Side-chain substitutions in a minibinder against TusB

The target was the bacterial sulfurtransferase complex subunit TusB.

Target sequence: MKTLYVVSRTPFLRKEFKTNIALADSGDAVVFIQDGVLVATRIPEDMENLIENAKNKGVKFYLLKEDLEARGLKKNWMEVVDYEGFLELLLEYERAVN

Starting binder sequence: MSDESEDEIREEFIRMMERFLKPFLRFRKELRDDDDDEEDLVRRFRKMRDFFEDFLWFLLRIFSSEDNPEYRRIVKEFIREFLRRYRRRKH

Predicted structure:
């Protein structure tokens, strides 16, 4: 089942999304919104292998543009989507998990 | 099984979508205006962000709730129509 994992909390304080990234499979995606976009400033060391493994499975990673801008953050290597692009993600994936 | 009729639920969903889509369409129109007061644009963005936070929560509730494929299907059709209309106006 194509799943969109939505991460809305800072990766530096919560561990639940580490489990989600570890469970993500080929055809899934992860989108960071709200405080989740703080991942663009630095990927925590304990997450680097999880993210690399997910990328190798074909999991795609996204940052919400509006939340980056609200926090004065620059994107990293992850793809950026605006609100329109977020709606496209909801259409593309069968369900979302947050 | 549902305690509410499908028509009542569908109508409430349409009202929610209309509540959120109208500000979204207005916001995109305002971004294309030549009237560029930077402080006014920041205020518009902040206002839109508040609406979109509630809208995103509503969408996530529908898409992440327990298995309700009929609501997801209806929401997806509405999102497709919204995007089709939005893109025509953008061009």

All structures and binding effects were predicted by modelling and scoring the interfaces, and none was measured.

1. L60I gave a better predicted binder than the starting design. In the binder's second helix, leucine had rested against target V6 and F86; isoleucine kept F86 and exchanged V6 for N98. Binder W57 also reached N98, and binder S64 formed a hydrogen bond to the backbone of target A96. The β-branched side chain may have seated this helix better against the target's C-terminal end. This candidate became the running best.

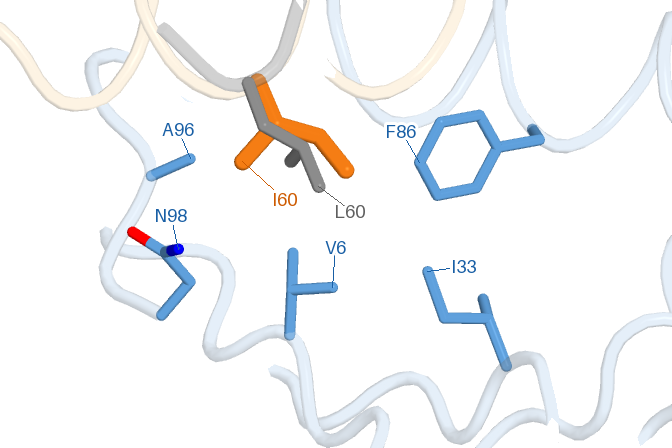
L60I with target V6, I33, F86, A96 and N98, showing the old side chain in gray, the new one in orange and the target's residues in blue. Throughout, dashed lines are the polar contacts of just the one model drawn; the description keeps to bonds found in a majority of the models.

2. F24Y+L83N came out behind the running best in the prediction and was dropped. Binder F24, in the first helix, had packed against target Y83, and binder L83, in the third, against target L87 and E88. The candidate could not be placed on the target with confidence, so its contacts were unknown. Both substitutions added polarity to hydrophobic contacts, a plausible cost, but their effects could not be separated.

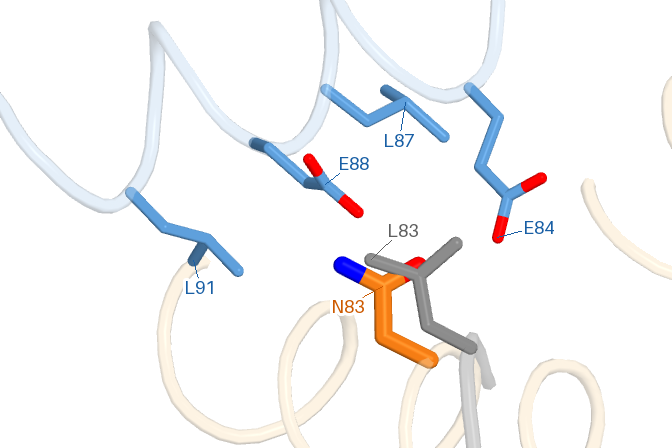
L83N with target E84, L87, E88 and L91.

3. K76E left computed binding about level and was not kept. In the third helix, lysine had hydrogen-bonded to the backbone of target L91 and Y93, whereas glutamate only lay against L91. Binder R72 picked up a bond to the Y93 backbone, perhaps in compensation, while binder S64 lost its bonds to target A96 and N98. The lysine's bonds thus appeared dispensable.

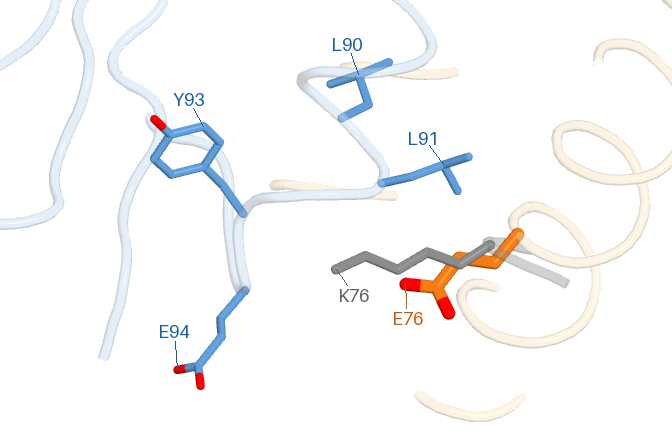
K76E with target L90, L91, Y93 and E94.

4. W57Q made no clear difference to the score, and tryptophan was retained. Its large ring, on the second helix, had covered target S8, I33, Q34 and N98. Glutamine touched only Q34 but hydrogen-bonded to it. A well-placed polar group could apparently stand in for broad packing on this largely polar patch.

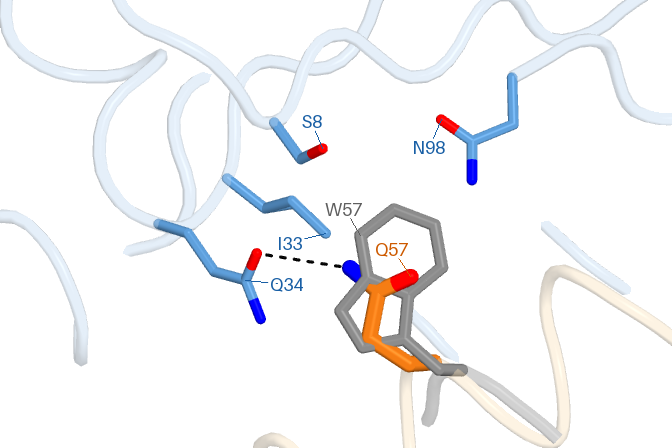
W57Q with target S8, I33, Q34 and N98.

5. With F63H, computed binding went down, and the candidate was discarded. Near the end of the second helix, phenylalanine had packed against target L90 while its main chain hydrogen-bonded to that of target A96. Histidine leaned on A96 but preserved neither interaction, and binder S64 also lost its bond to the A96 backbone. New packing by binder R72 and I79 evidently did not offset the disturbance along this target strand.

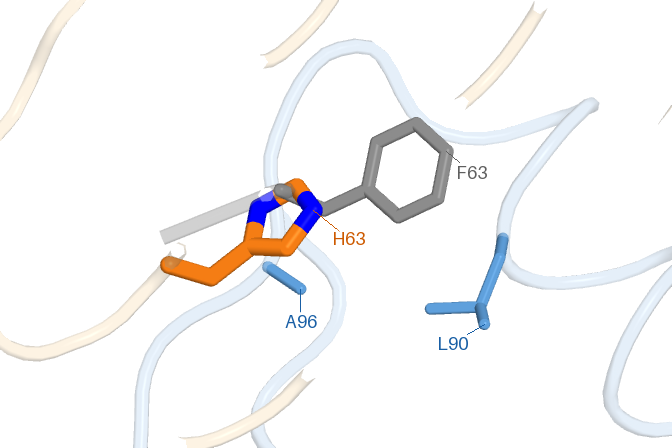
F63H with target L90 and A96.

6. F24M+Y86L was superior by the score and became the running best. Methionine in the first helix did not steadily maintain the contact that phenylalanine had made with target Y83. In the third helix, leucine settled against target E84, which tyrosine had only grazed. The compact side chain may have fitted the aliphatic stem of that glutamate better, but neither substitution was tested alone.

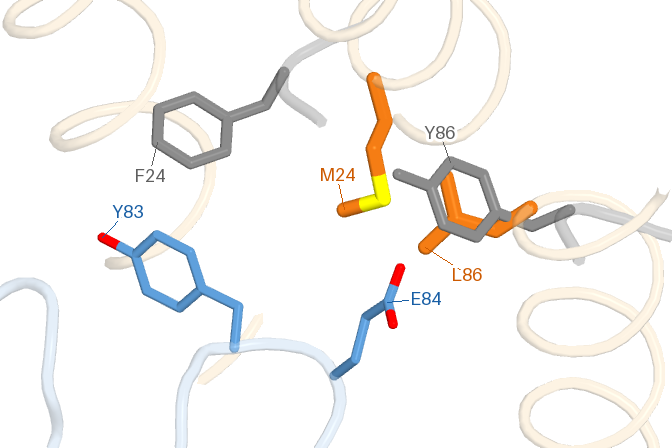
F24M+Y86L with target Y83 and E84.

7. F45Y came out ahead in the prediction and was carried forward. Phenylalanine in the second helix had just brushed target E66, and tyrosine brushed both E66 and E69. A hydroxyl-bearing ring plausibly suited this exposed, acidic edge, although such light contacts did not establish the cause.

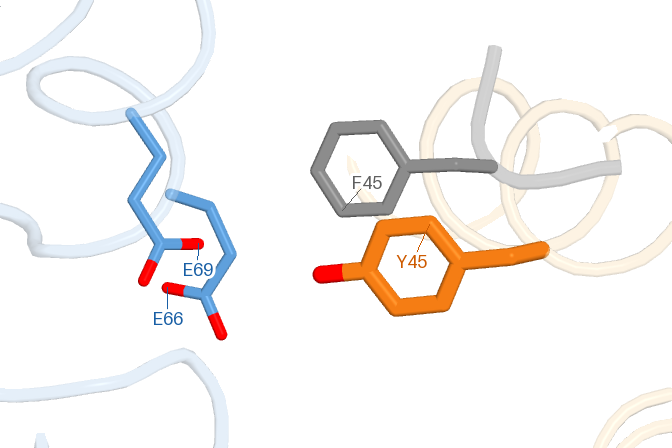
F45Y with target E66 and E69.

8. L59V was a poorer predicted binder, so leucine stayed. Both side chains reached target L90 from the second helix, but with valine the main-chain bond between binder F63 and target A96 disappeared, as did the bond from binder S64 to target N98. Valine is shorter and less favorable in helices, and it may have shifted the following turn.

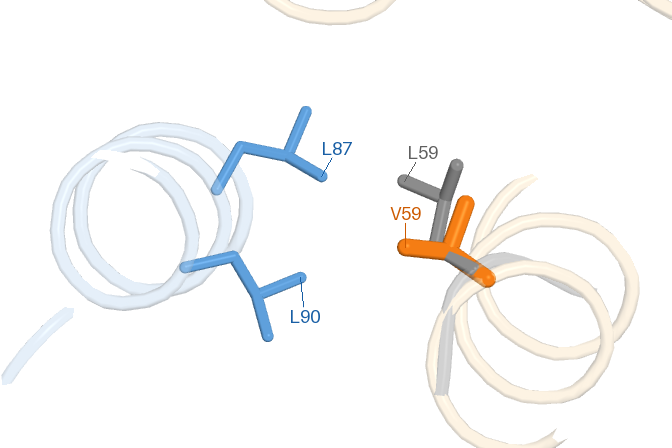
L59V with target L87 and L90.

9. F63S raised computed binding and joined the running best. Serine gave up the ring's contact with target L90 but, unlike histidine, kept the main-chain bond to target A96. Binder L59 also left L90, while binder Y45 now packed against target E66, E69 and A70, and binder E53 was no longer close to the like-charged target D67. The backbone bond therefore seemed to matter more than the ring, and a small residue may have let the helix settle differently.

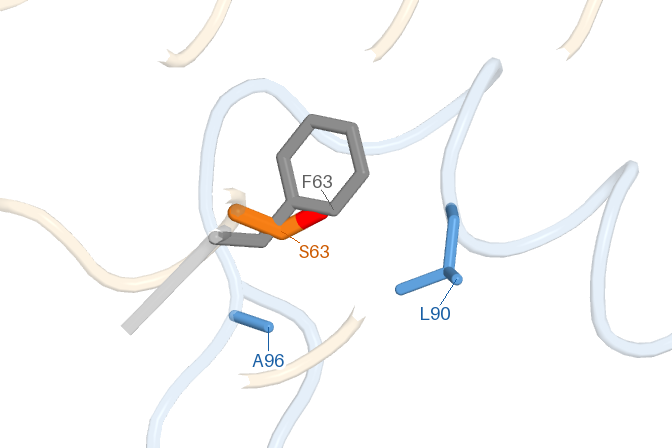
F63S with target L90 and A96.

10. D33A was inferior by the score and was set aside. Neither residue at this first-helix position held a lasting contact with the target. Binder R28 gained a salt bridge to target E84, while binder R87 stopped packing against it. The contacts did not explain the decline.

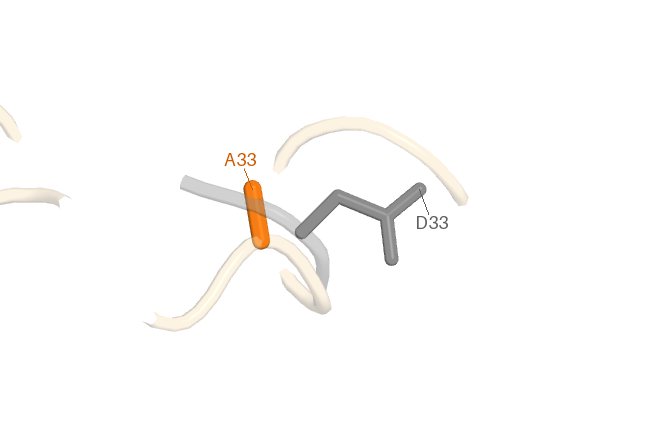
D33A, with no target residue close enough to be drawn.

11. E30R+I79T fell far behind in the prediction and was rejected. Position 30, in the first helix, had no stable target contact before or after. In the third helix, I79 had spanned target L87, L90 and L91, and threonine no longer reached L90. Binder R46 also lost its hold on target A70. A smaller, polar side chain was probably ill suited to the leucine patch, but the charge reversal at position 30 could also have contributed.

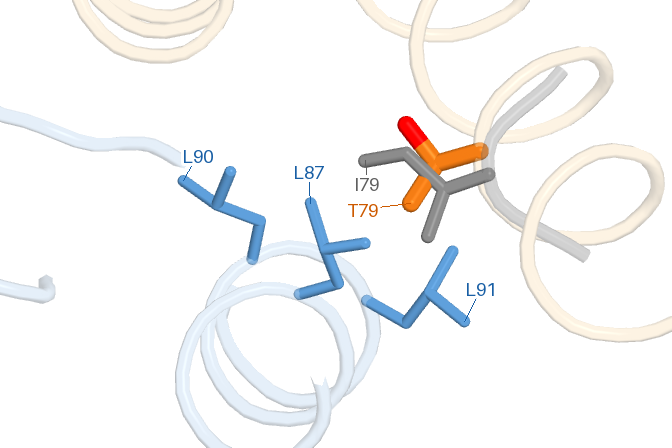
I79T with target L87, L90 and L91.

12. Y45D+S64M was a much poorer predicted binder and was not adopted. Both positions lay in the second helix. Aspartate lost the tyrosine's packing against target E66, E69 and A70 and brought negative charge to an acidic edge. Methionine pressed against target A96, V97 and N98, which serine had only skimmed. Binder R46 again lost target A70. This candidate alone could not apportion the loss.

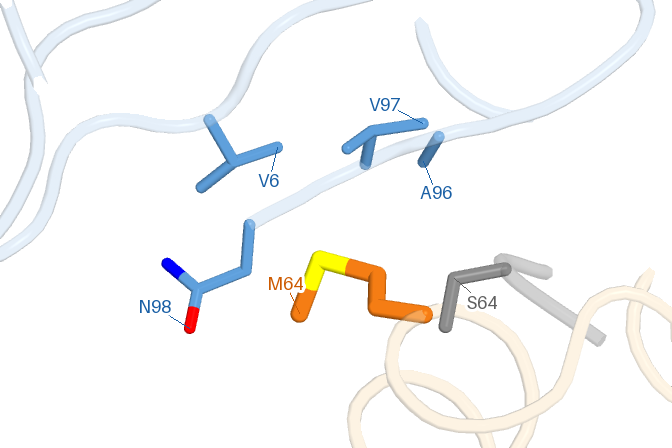
S64M with target V6, A96, V97 and N98.

13. S64M by itself sent computed binding sharply down and was likewise discarded. Methionine again packed against target A96, V97 and N98, but the main-chain bond between binder S63 and A96 was lost, along with the contacts of binder I60 with N98 and binder Y45 with target E69. The longer side chain probably wedged the helix away from the strand. It was sufficient for a large loss, which left the effect of Y45D unresolved.

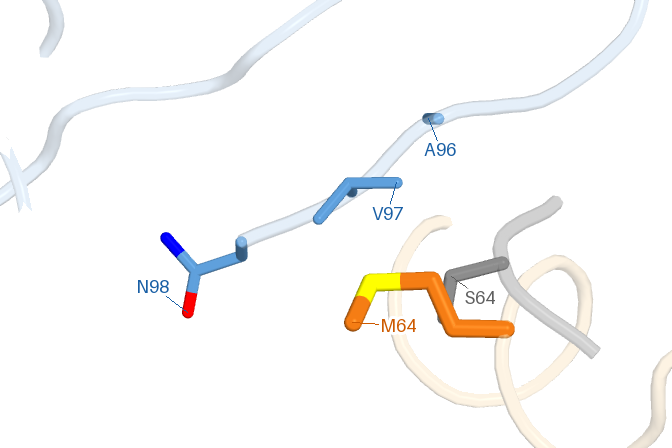
S64M with target A96, V97 and N98.

14. M48A+L56V scored as inferior to the running best, which stayed unchanged. In the second helix, alanine lost the methionine's contact with target Y83, while valine still touched target Y83 and F86, as leucine had. Binder L59 gained packing against target F86 and L87, but binder R72 disengaged from target E94 and R95. Either shortening could have weakened the cover over the aromatic patch.

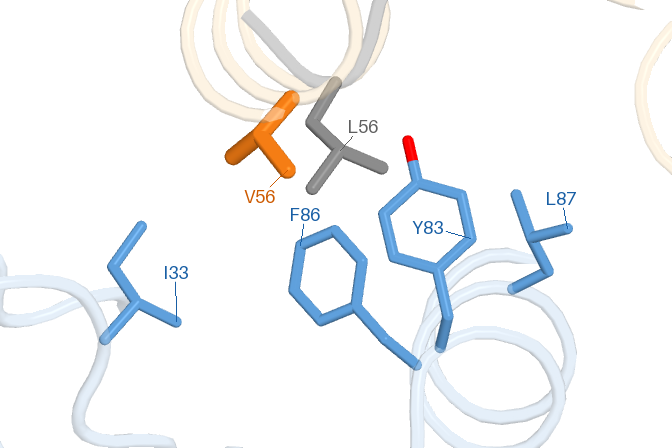
L56V with target I33, Y83, F86 and L87.

15. L56V alone also came out behind in the prediction and was not kept. Valine retained target Y83 and F86, yet binder I60 lost F86 and binder R72 again let go of target E94 and R95. Leucine's longer reach may have been needed to hold its neighbors in position. Whether M48A carried a cost of its own remained open.

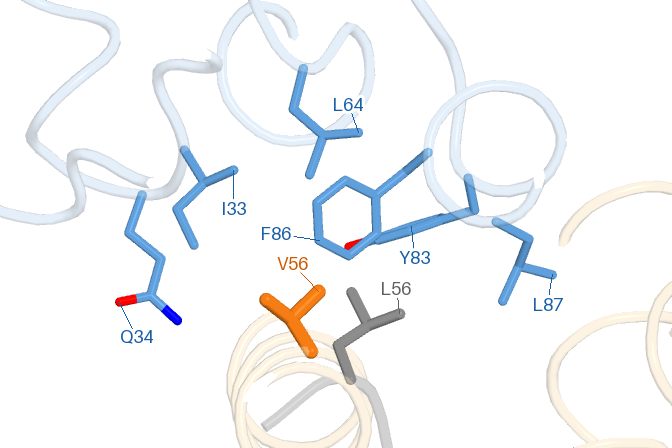
L56V with target I33, Q34, L64, Y83, F86 and L87.

16. R26E lowered computed binding greatly and was rejected. Neither side chain at this first-helix position steadily touched the target. Binder E53 came close to the like-charged target D67, and binder R87 lost its packing against target E84. The reversal might have disturbed the binder's own salt bridges or its attraction to an acidic surface, but the contacts did not account for so large a loss.

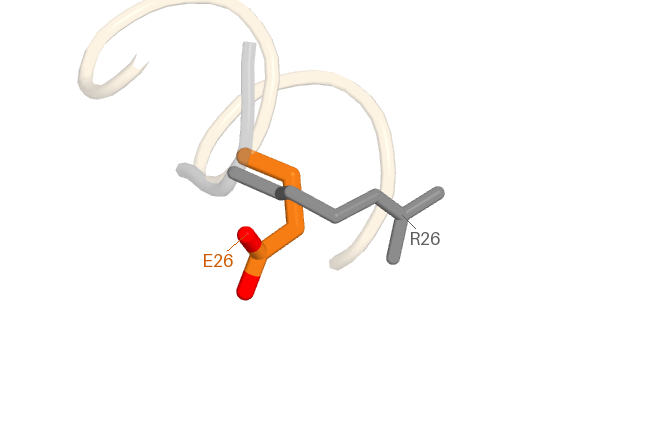
R26E, with no target residue close enough to be drawn.

The best design overall was candidate 9, carrying F24M+F45Y+L60I+F63S+Y86L. It was a far better predicted binder than the starting design, and its interface was modelled with confidence.

Final binder sequence: MSDESEDEIREEFIRMMERFLKPMLRFRKELRDDDDDEEDLVRRYRKMRDFFEDFLWFLIRISSSEDNPEYRRIVKEFIREFLRRLRRRKH

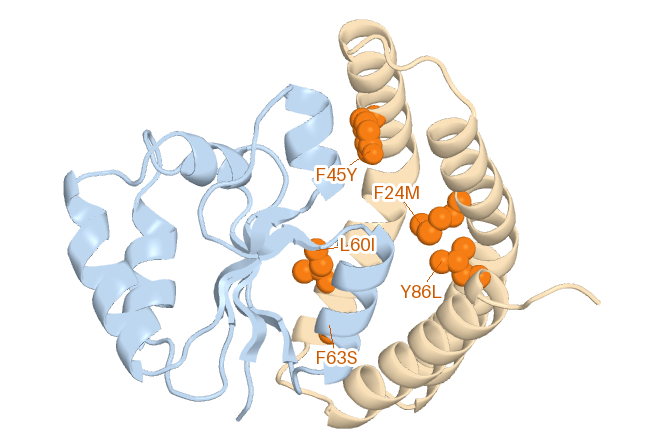
The whole final complex, with the target in pale blue, the binder in pale orange and the side chains that differ from the start as orange spheres.

The predictions favored hydrophobic cover over the target helix running from Y83 to L91. In the final model, binder M24, M48, F52 and L56 packed against target Y83, binder L56 and I60 against F86, and binder I79, F82 and L83 against the patch around L87. Leucine was preferred to valine at binder positions 56 and 59, and isoleucine to leucine at 60. Candidates with polar residues at 79 or 83 did worse, though only as double substitutions.

Beside the target's C-terminal strand, the predictions favored serine at binder positions 63 and 64 and an intact main-chain bond to target A96. At the acidic edges they favored binder Y45 against target E66 and E69, while binder L86 lay against target E84 and binder R87 formed salt bridges with E84 and E88. Binder position 57 tolerated glutamine, and 76 glutamate. The changes to avoid, by these predictions, were histidine at 63, a long side chain at 64, and loss of the binder's original charges at R26 and D33, even though neither steadily touched the target.